Engineer: The target is a DUF3168 domain-containing protein from Comamonas, possibly a single domain of it: MEAILESTLKAICSRTFVTVAPSGTQTPFVVWQQTGGRDVSSWDNLPTKRHARVQISVWASTAMQAANIRAQIESTLRPQRSILCRPSAAHHMTYEPDTKLHGVQQVWEIWS

The starting design is an 82-residue minibinder: SMDEVLRDLVRVFLDRKRRSGEPLPIDVDGLSEEEREEIFQEMRREFYEELAKSPDPLSDEEKEKMFFRIIDKVLRRWGRRQ

Computed backbone of the complex, before any changes:
């Protein structure tokens, strides 16, 4: 799941990071973090479907760029056949005044 | 879709106005869902008309500034109707 998600996000925005982006990272960039679900390293004796809840955050210098990248992410994740991806909630626009970055955040449910 | 992007920008515009305390030309909260949709479609139509007039491709920053001007213009026009 993680490798497929990361490669998919990097194809849309090359600056894709897990959990936290380095200080001073140029926009646009994407950060994703698992916030719940089964650990992908937890296995029975047999393969089972795994579930993850993942927050995906887009940061950009304009609100339109952030919104555009989020829309591209959704259009790429929804039709994925190797992993099932569905939004857990509506996305929301945000702004970080200290860095002057525009953000879009959305939680996804992913089954693999 | 671009429709979803433009709706996001309308929300950003309105949130910015609320935070600044600047009054809006109309009471957006008092509008029906049908009126809100009509206003959005007017904004959307003018956005695409302005894009079609541009001789060069616009950056995201230029498109955003253009759309914010359109939002302001359309809201003021609706305010004069009421």
């Amino acid at each position: 799941m993680e490798a497929i998600l990361e490669s998919t996000l990097k194809a849309i925005c090359s600056r894709t990071f897990v959990t936290v982006a380095p200080s001073g990272t140029q926009t646009p960039f994407v950060v994703w973090q698992q916030t719940g679900g089964r650990d992908v390293s937890s296995w029975d004796n047999l393969p089972t479907k795994r579930h993850a809840r993942v927050q995906i955050s887009v940061w950009a210098s304009t609100a339109m760029q952030a919104a555009n990248i989020r829309a591209q992410i959704e259009s790429t994740l929804r039709p994925q056949r190797s992993i099932l991806c569905r939004p857990s909630a509506a996305h929301h626009m945000t702004y970080e005044p200290d860095t002057k970055l525009h953000g879009v955040q959305q939680v996804w449910e992913i089954w693999s | 879709s671009m429709d979803e992007v433009l709706r996001d920008l309308v929300r950003v515009f309105l949130d910015r106005k609320r935070r600044s305390g600047e009054p809006l030309p109309i009471d957006v909260d008092g509008l029906s869902e049908e009126e809100r949709e009509e206003i959005f479609q007017e904004m959307r139509r003018e956005f695409y008309e302005e894009l079609a007039k541009s001789p060069d491709p616009l950056s995201d920053e230029e498109k955003e500034k253009m759309f914010f001007r359109i939002i302001d213009k359309v809201l003021r026009r609706w305010g004069r109707r009421q």

What is the site like?

Analyst: It spans a target helix running on from Thr62, a loop bearing His91, and neighbouring strands. On binder helix 1, Met2, Val5 and Leu9 gather around target Met64, while Val12 rests against target Ala63 and Met93. Binder Glu4 forms a salt bridge with target Arg70, and binder Asp8 hydrogen-bonds to target His91. From helix 3, binder Glu64 hydrogen-bonds to the target backbone at Ala63 and Met64. All structures and binding changes here come from computation, not measurement.

Engineer: What do the binder edits Glu4→Asp and Val12→Ala do?

Analyst: They bring a predicted loss. The shorter Asp4 gives up the salt bridge to target Arg70 and the contact with His91, while Ala12 only grazes target Ala63 and Met93. Either shortening could contribute. The starting design remains the current lead.

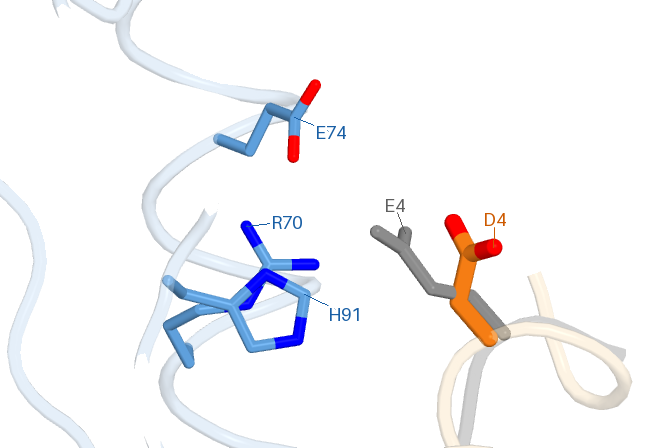
Glu4→Asp beside target Arg70, Glu74 and His91, with the old side chain gray, the new one orange and target residues blue. Dashes in these pictures mark polar contacts in a single prediction; only those that persist from model to model count as bonds in the text.

Engineer: How about Glu38→Ala, Lys63→Gly and Glu64→Asp?

Analyst: That is expected to be a much weaker binder, so it is dropped. Gly63 loses most of the lysine's contact with target Met64, and binder Asp60 loses its hydrogen bond to target Asn68. Asp64 keeps the backbone bonds, and binder position 38 has no lasting contact either way. The blame can't be assigned to one edit.

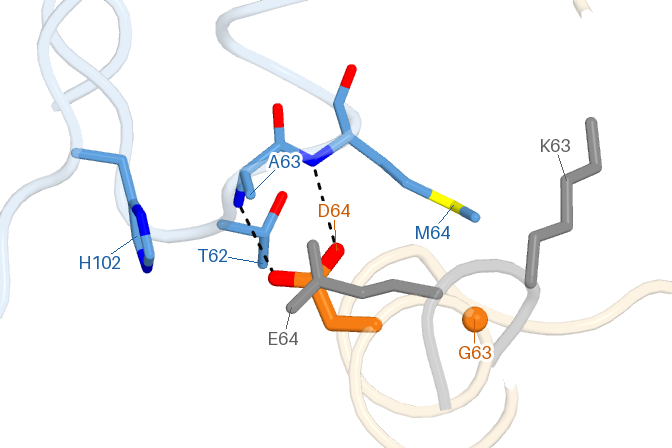
Glu64→Asp and Lys63→Gly near target Thr62, Ala63 and Met64.

Engineer: And Arg11→Ala, Val12→Ala, Arg16→Gln and Glu64→Asp?

Analyst: A predicted loss against the start. Ala12 keeps target Met93 but lets go of Ala63, and Gln16 loses the arginine's faint touch on target His102. Binder position 11 has no steady partner before or after, and Asp64 still bonds to the target backbone. Thinner coverage by helix 1 may be part of the cost.

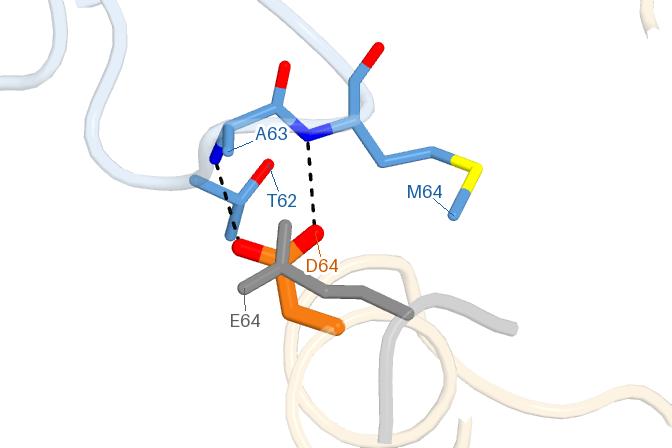
Glu64→Asp with target Thr62, Ala63 and Met64.

Engineer: What if Asp60→Asn accompanies Glu64→Asp?

Analyst: The pair is expected to make a weaker binder, and the start stays. Binder Asp60 lay against target Gln65 and hydrogen-bonded to Asn68; the neutral Asn60 sits by target Thr62 and Met64 without that bond. Asp64 holds its backbone bonds, but helix 1 sheds some packing on target Ala63 and Met64.

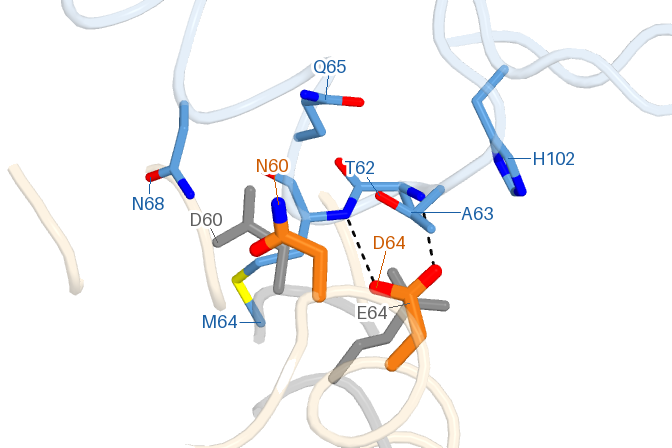
Glu64→Asp and Asp60→Asn among target Thr62, Met64, Gln65 and Asn68.

Engineer: What comes of Val12→Ala with Asp15→Glu?

Analyst: A predicted gain, and this becomes the current lead. Ala12 retains only target Met93, while the longer Glu15 reaches target Thr94, where the aspartate had no steady partner. The binder shifts, bringing its Arg11 onto target Met93 and its Arg16 onto target Tyr95 and His102, though its Glu4 loses the salt bridge. Broader contact with the strands plausibly outweighs that, but the credit belongs to the pair.

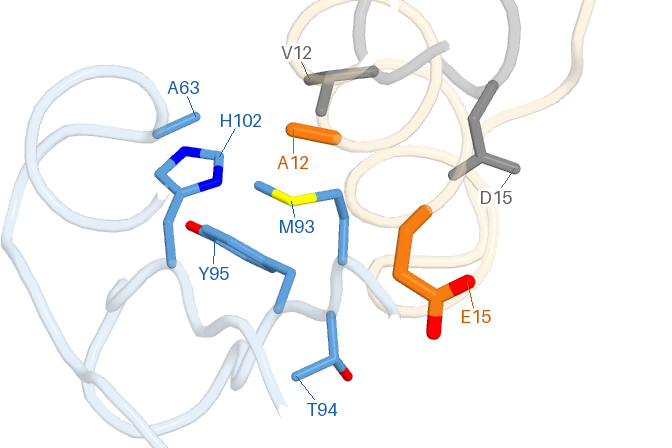
Val12→Ala and Asp15→Glu facing target Ala63, Met93, Thr94 and Tyr95.

Engineer: From there, what about Glu15→Phe, Arg19→Tyr, Glu61→Tyr and Glu64→Asp?

Analyst: The predicted loss is large, and none is kept. In the current lead, Glu15 meets target Thr94, and Arg19 bonds to the backbone of target Tyr95 and pairs with Glu96. The new aromatic rings may fit poorly, but the variant has no reliable placement from which to read contacts.

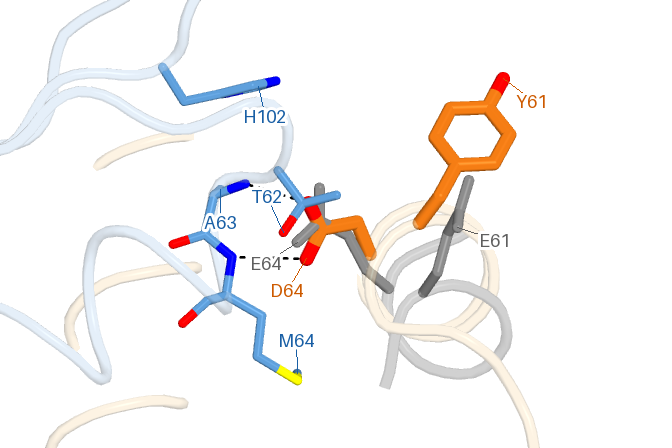
Glu64→Asp and Glu61→Tyr near target Thr62, Ala63 and Met64.

Engineer: And just Lys63→Gly with Glu64→Asp?

Analyst: This is expected to be a far weaker binder and is set aside. Binder Lys63 only brushed target Met64, while Glu64 supplied the backbone hydrogen bonds. The variant can't be positioned with confidence, and those old contacts don't explain so large a drop.

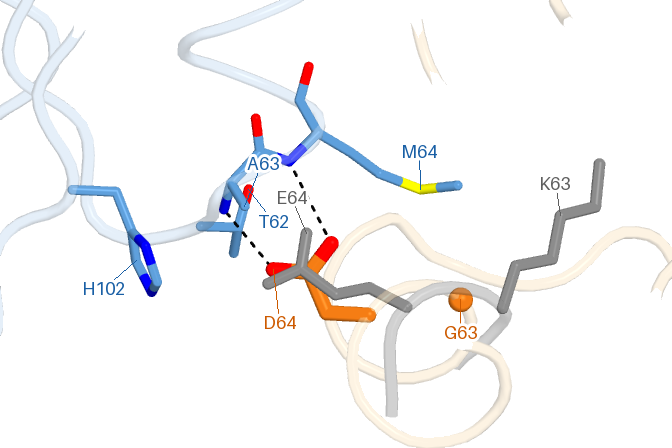
Lys63→Gly and Glu64→Asp beside target Thr62, Ala63, Met64 and His102.

Engineer: The next step has Arg19→Ala, Ser20→Leu and Ser54→Ala. How does it fare?

Analyst: It is expected to be a stronger binder and takes over as the current lead. Ala19 surrenders the arginine's hydrogen bond and salt bridge yet still lies against target Tyr95 and Pro97. Leu20 settles onto that tyrosine, which the serine hardly reached, and Ala54, in a binder loop, makes no steady contact. Nonpolar packing on the ring may be worth more than polar bonds that compete with water, although no edit is isolated.

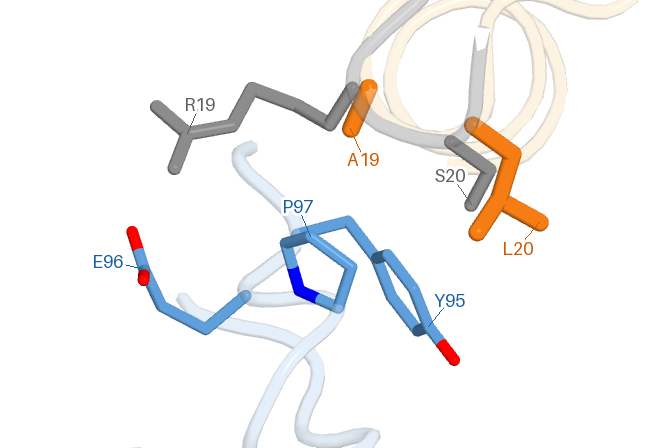
Arg19→Ala and Ser20→Leu with target Tyr95, Glu96 and Pro97.

Engineer: What about Asp8→Lys, Arg16→Glu and Leu20→Tyr?

Analyst: A large predicted loss, leaving the current lead in place. Binder Asp8 bonded to target His91, Arg16 lay across target Tyr95 and His102, and Leu20 shared that tyrosine. Reversing two interface charges is a plausible cause, though the new arrangement is too uncertain to show it.

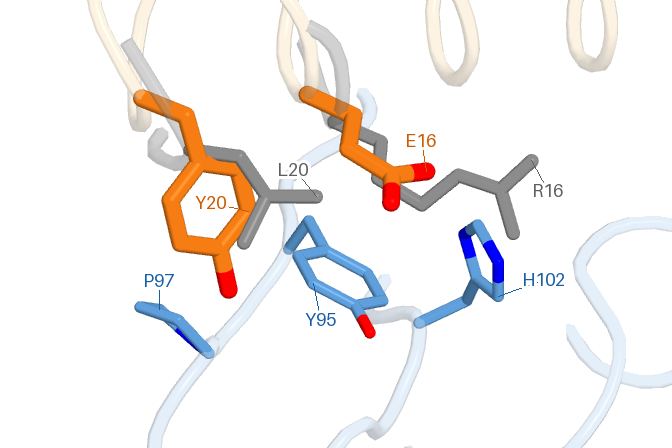
Arg16→Glu and Leu20→Tyr laid onto the earlier pose, by target Tyr95, Pro97 and His102.

Engineer: Then Asp8→Ile, Arg11→Ile, Glu64→Ile and Phe68→Tyr?

Analyst: A much weaker binder is expected, so these go no further. No dependable complex emerges, but isoleucine side chains cannot make the hydrogen bonds that binder Asp8 and Glu64 provided. The other edits alter residues that touched target Met93 and His102, and may contribute.

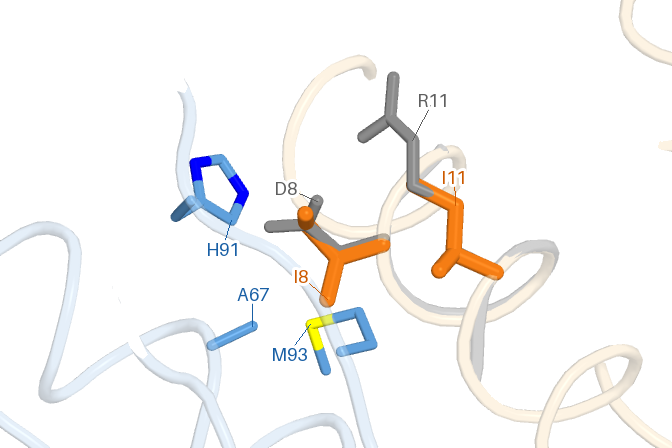
Asp8→Ile and Arg11→Ile overlaid on the earlier pose, with target Ala67, His91 and Met93.

Engineer: How do Asp8→Gln, Ala19→Ser, Glu64→Met and Phe68→Tyr compare with the current lead?

Analyst: They give a large predicted loss and are discarded. The binding geometry is unresolved. Glutamine can hydrogen-bond but is longer than aspartate and uncharged, and methionine is a poor partner for backbone amides. Serine also adds polarity where binder Ala19 met target Tyr95 and Pro97. Any of these could matter.

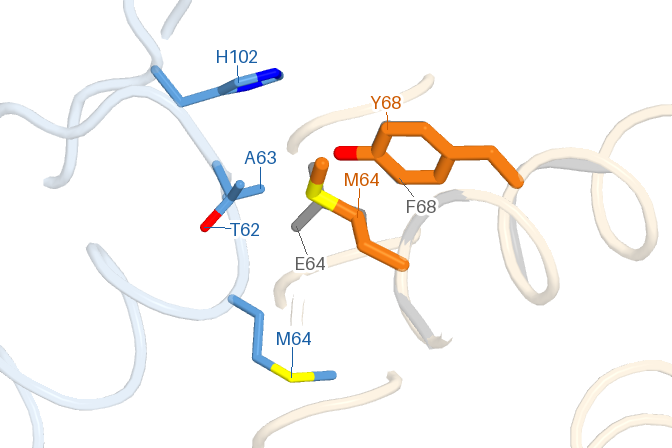
Glu64→Met and Phe68→Tyr placed on the earlier pose, near target Ala63, Met64 and His102.

Engineer: What of Val5→Ile, Asp8→Lys, Glu15→Leu and Asp60→Asn?

Analyst: That variant is expected to bind far more weakly, and the current lead stands. Binder Val5 and Asp60 both touched target Met64, and Glu15 touched target Thr94; their replacements can't be located reliably. Here Glu64 is intact and Asp8 is again replaced, which adds suspicion about binder position 8 without proving it.

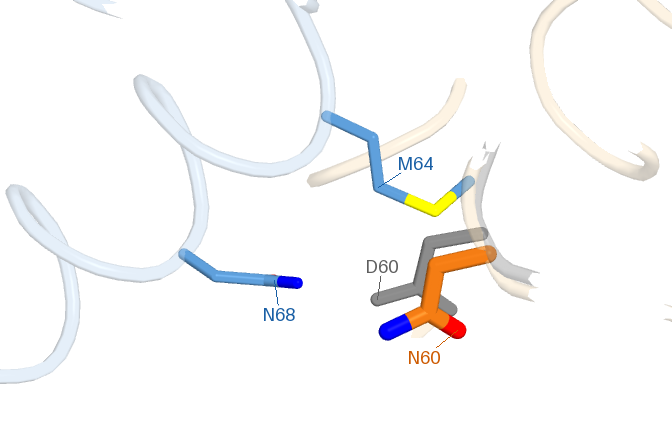
Asp60→Asn superimposed on the earlier pose, beside target Met64 and Asn68.

Engineer: And Asp8→Val, Arg16→Trp, Leu20→Ala and Glu64→Val?

Analyst: Another large predicted loss, with nothing carried forward. The valines remove the carboxylates that bonded to target His91 and the target backbone. Beside target Tyr95, tryptophan adds bulk while alanine trims the leucine. These are chemical inferences, since no trustworthy bound structure is available.

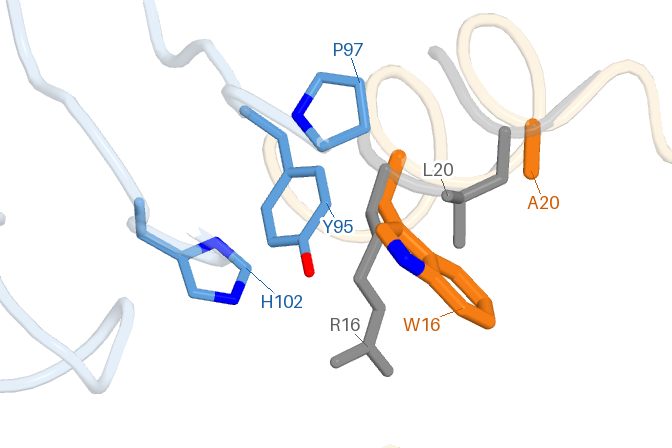
Arg16→Trp and Leu20→Ala laid onto the earlier pose, with target Tyr95, Pro97 and His102.

Engineer: What happens with Asp8→Gly, Arg16→Lys and Glu64→Asp?

Analyst: It is expected to be a weaker binder and isn't adopted. Gly8 loses the hydrogen bond to target His91 and the packing on Ala67, and only skims Met93. Lys16 keeps target Tyr95 but not His102. Asp64 preserves the backbone bonds, so the helix 1 edits look the likelier cause.

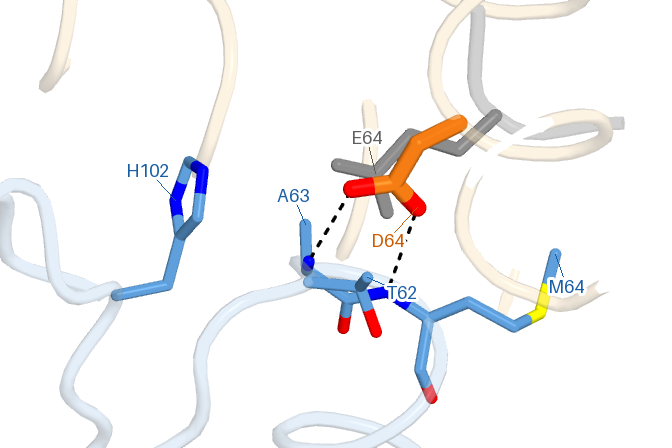
Glu64→Asp near target Thr62, Ala63, Met64 and His102.

Engineer: How about Arg11→Ala with Glu64→Asp?

Analyst: Predicted binding is essentially unchanged, so the current lead stays. Ala11 touches target Met93 as the arginine did, suggesting that a long side chain is unnecessary there. Asp64 still bonds to the backbone of target Ala63 and Met64. Amides at the start of a helix lack partners within it, and either acid appears able to cap them.

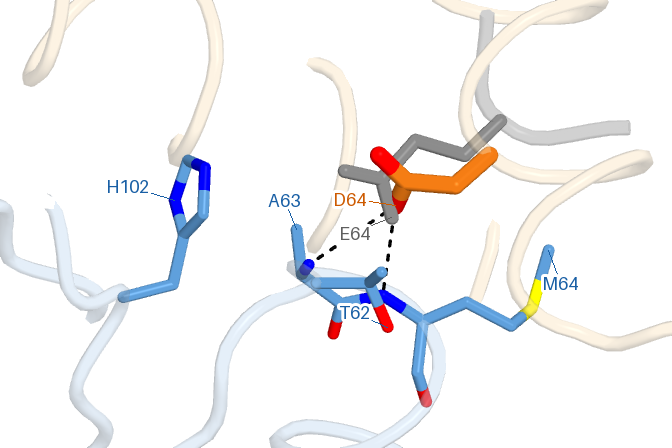
Glu64→Asp alongside target Thr62, Ala63 and Met64.

Engineer: And Arg11→Ala, Lys63→Gly, Glu64→Asp and Lys65→Glu together?

Analyst: That combination gives a predicted gain and becomes the current lead. Ala11 and Asp64 keep their predecessors' contacts, Gly63 just grazes target Met64, and Glu65 has no steady partner. Binder Asp60 adds target Thr62 and Gln65, while binder Val5 leaves target Met64. Only the two lysine edits separate this from the previous step, yet Gly63 also appeared in large predicted losses. Its effect may depend on its surroundings; the contacts don't settle why.

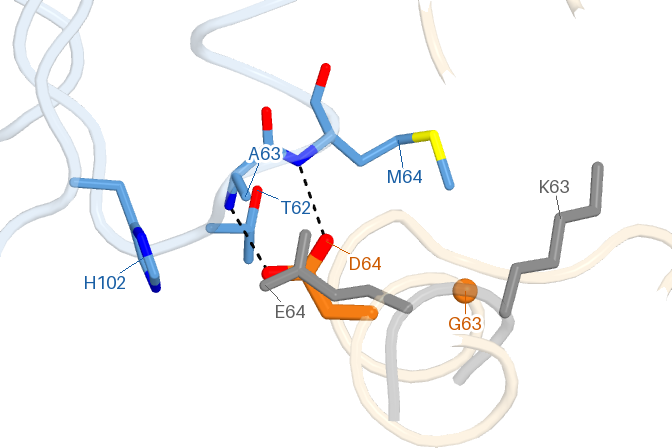
Glu64→Asp and Lys63→Gly with target Thr62, Ala63, Met64 and His102.

Engineer: On that design, what do Asp8→Trp, Ala11→Ile, Ala12→Met and Gly63→Phe do?

Analyst: They are expected to make a much weaker binder and are not kept. Binder Asp8, Ala11 and Ala12 all sat against target Met93. Enlarging them together may crowd it, besides removing the aspartate that bonded to target His91, though the variant's placement is too doubtful to confirm this.

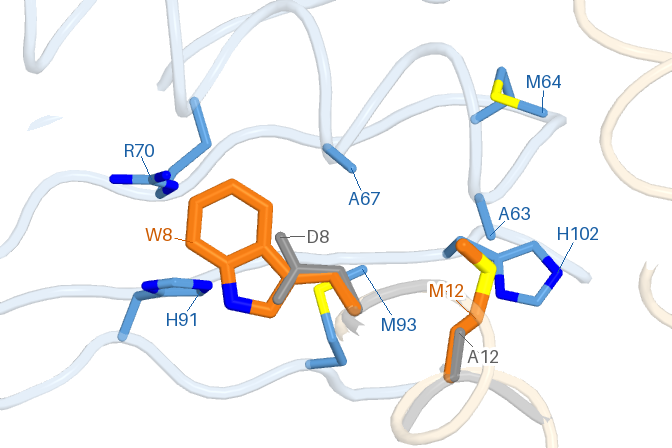
Asp8→Trp and Ala12→Met overlaid on the earlier pose, by target Ala67, His91 and Met93.

Engineer: What about Glu4→Asp, Arg16→Met and Lys17→Gln?

Analyst: No appreciable change is predicted, and the current lead holds. Its Glu4 has regained the salt bridge to target Arg70, which Asp4 loses. Met16 covers target Tyr95 and His102 as arginine did, suggesting that reach and packing matter more there than positive charge. Binder position 17 stays out of steady contact, and binder Ala19 slips off target Tyr95.

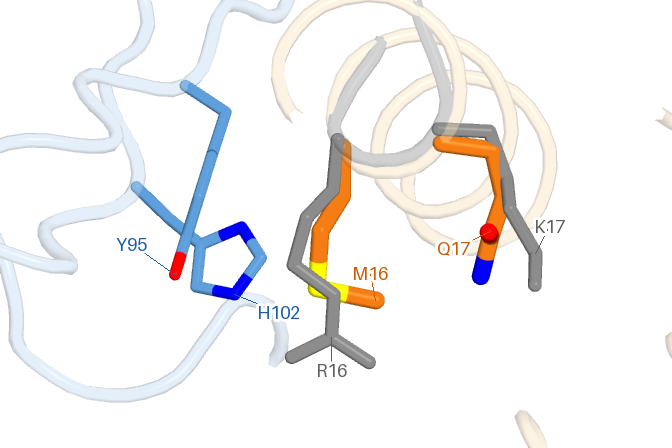
Arg16→Met and Lys17→Gln near target Tyr95 and His102.

Engineer: And Glu15→Lys, Ala19→Val, Asp60→Ser and Glu61→Ala?

Analyst: The result is a large predicted loss. Binder Glu15 lay against target Met93 and Thr94, Ala19 against target Tyr95 and Pro97, and both helix 3 acids against target Thr62. Removing three negative charges and adding a branched side chain could disturb both patches, but no credible docking shows which suffers.

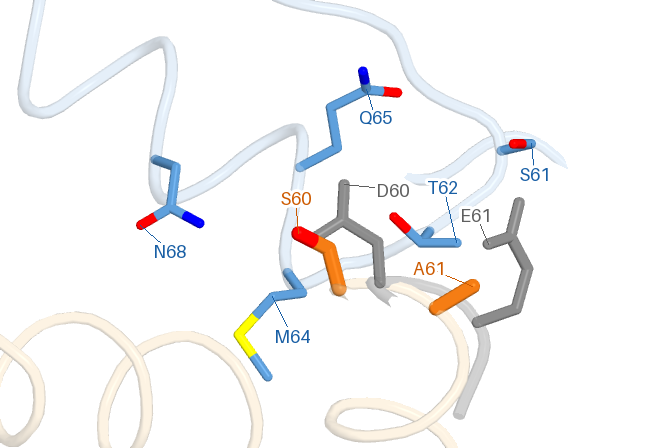
Asp60→Ser and Glu61→Ala placed on the earlier pose, with target Thr62, Met64 and Gln65.

Engineer: Which design is best overall?

Analyst: The one carrying Arg11→Ala, Val12→Ala, Asp15→Glu, Arg19→Ala, Ser20→Leu, Ser54→Ala, Lys63→Gly, Glu64→Asp and Lys65→Glu. It is expected to be a far stronger binder than the start, and its interface is modelled with confidence.

Its sequence is: SMDEVLRDLVAAFLERKRALGEPLPIDVDGLSEEEREEIFQEMRREFYEELAKAPDPLSDEEGDEMFFRIIDKVLRRWGRRQ

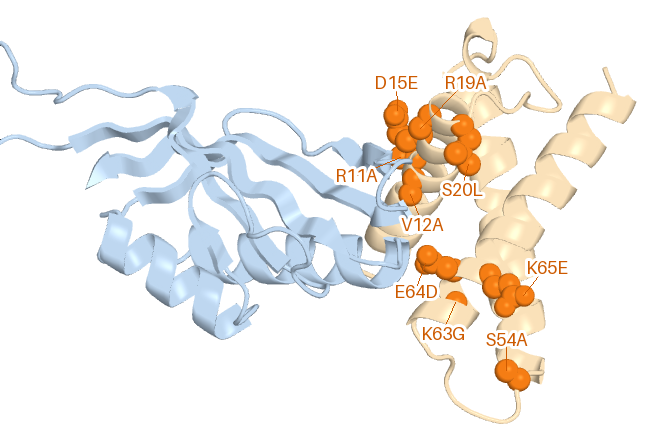
The whole final complex, with the target pale blue, the binder pale orange and side chains that differ from the start as orange spheres.

Engineer: So what does this target want from a binder?

Analyst: The predictions favor acidic anchors at binder positions 8 and 64: an aspartate bonding to target His91, and an aspartate or glutamate capping the backbone of target Ala63 and Met64. Every variant lacking either shows a predicted loss, though always alongside other edits. Nearby, binder Leu9 covers target Ala63 and Met64, and binder Asp60 and Glu61 meet target Thr62.

Along the strands, they favor small residues at binder positions 11 and 12 against target Met93, and a glutamate at 15 reaching target Thr94. Binder position 16 suits a long arginine or methionine across target Tyr95 and His102, with binder Phe68 also meeting that histidine. Alanine at 19 and leucine at 20 complete the nonpolar cover on target Tyr95. The salt bridges to target Arg70 and Glu96 appear dispensable.

They disfavor combinations that make the anchors nonpolar, reverse interface charges or pile bulk around target Met93. Glycine at binder position 63 deserves caution, since it accompanies a predicted gain in only one setting.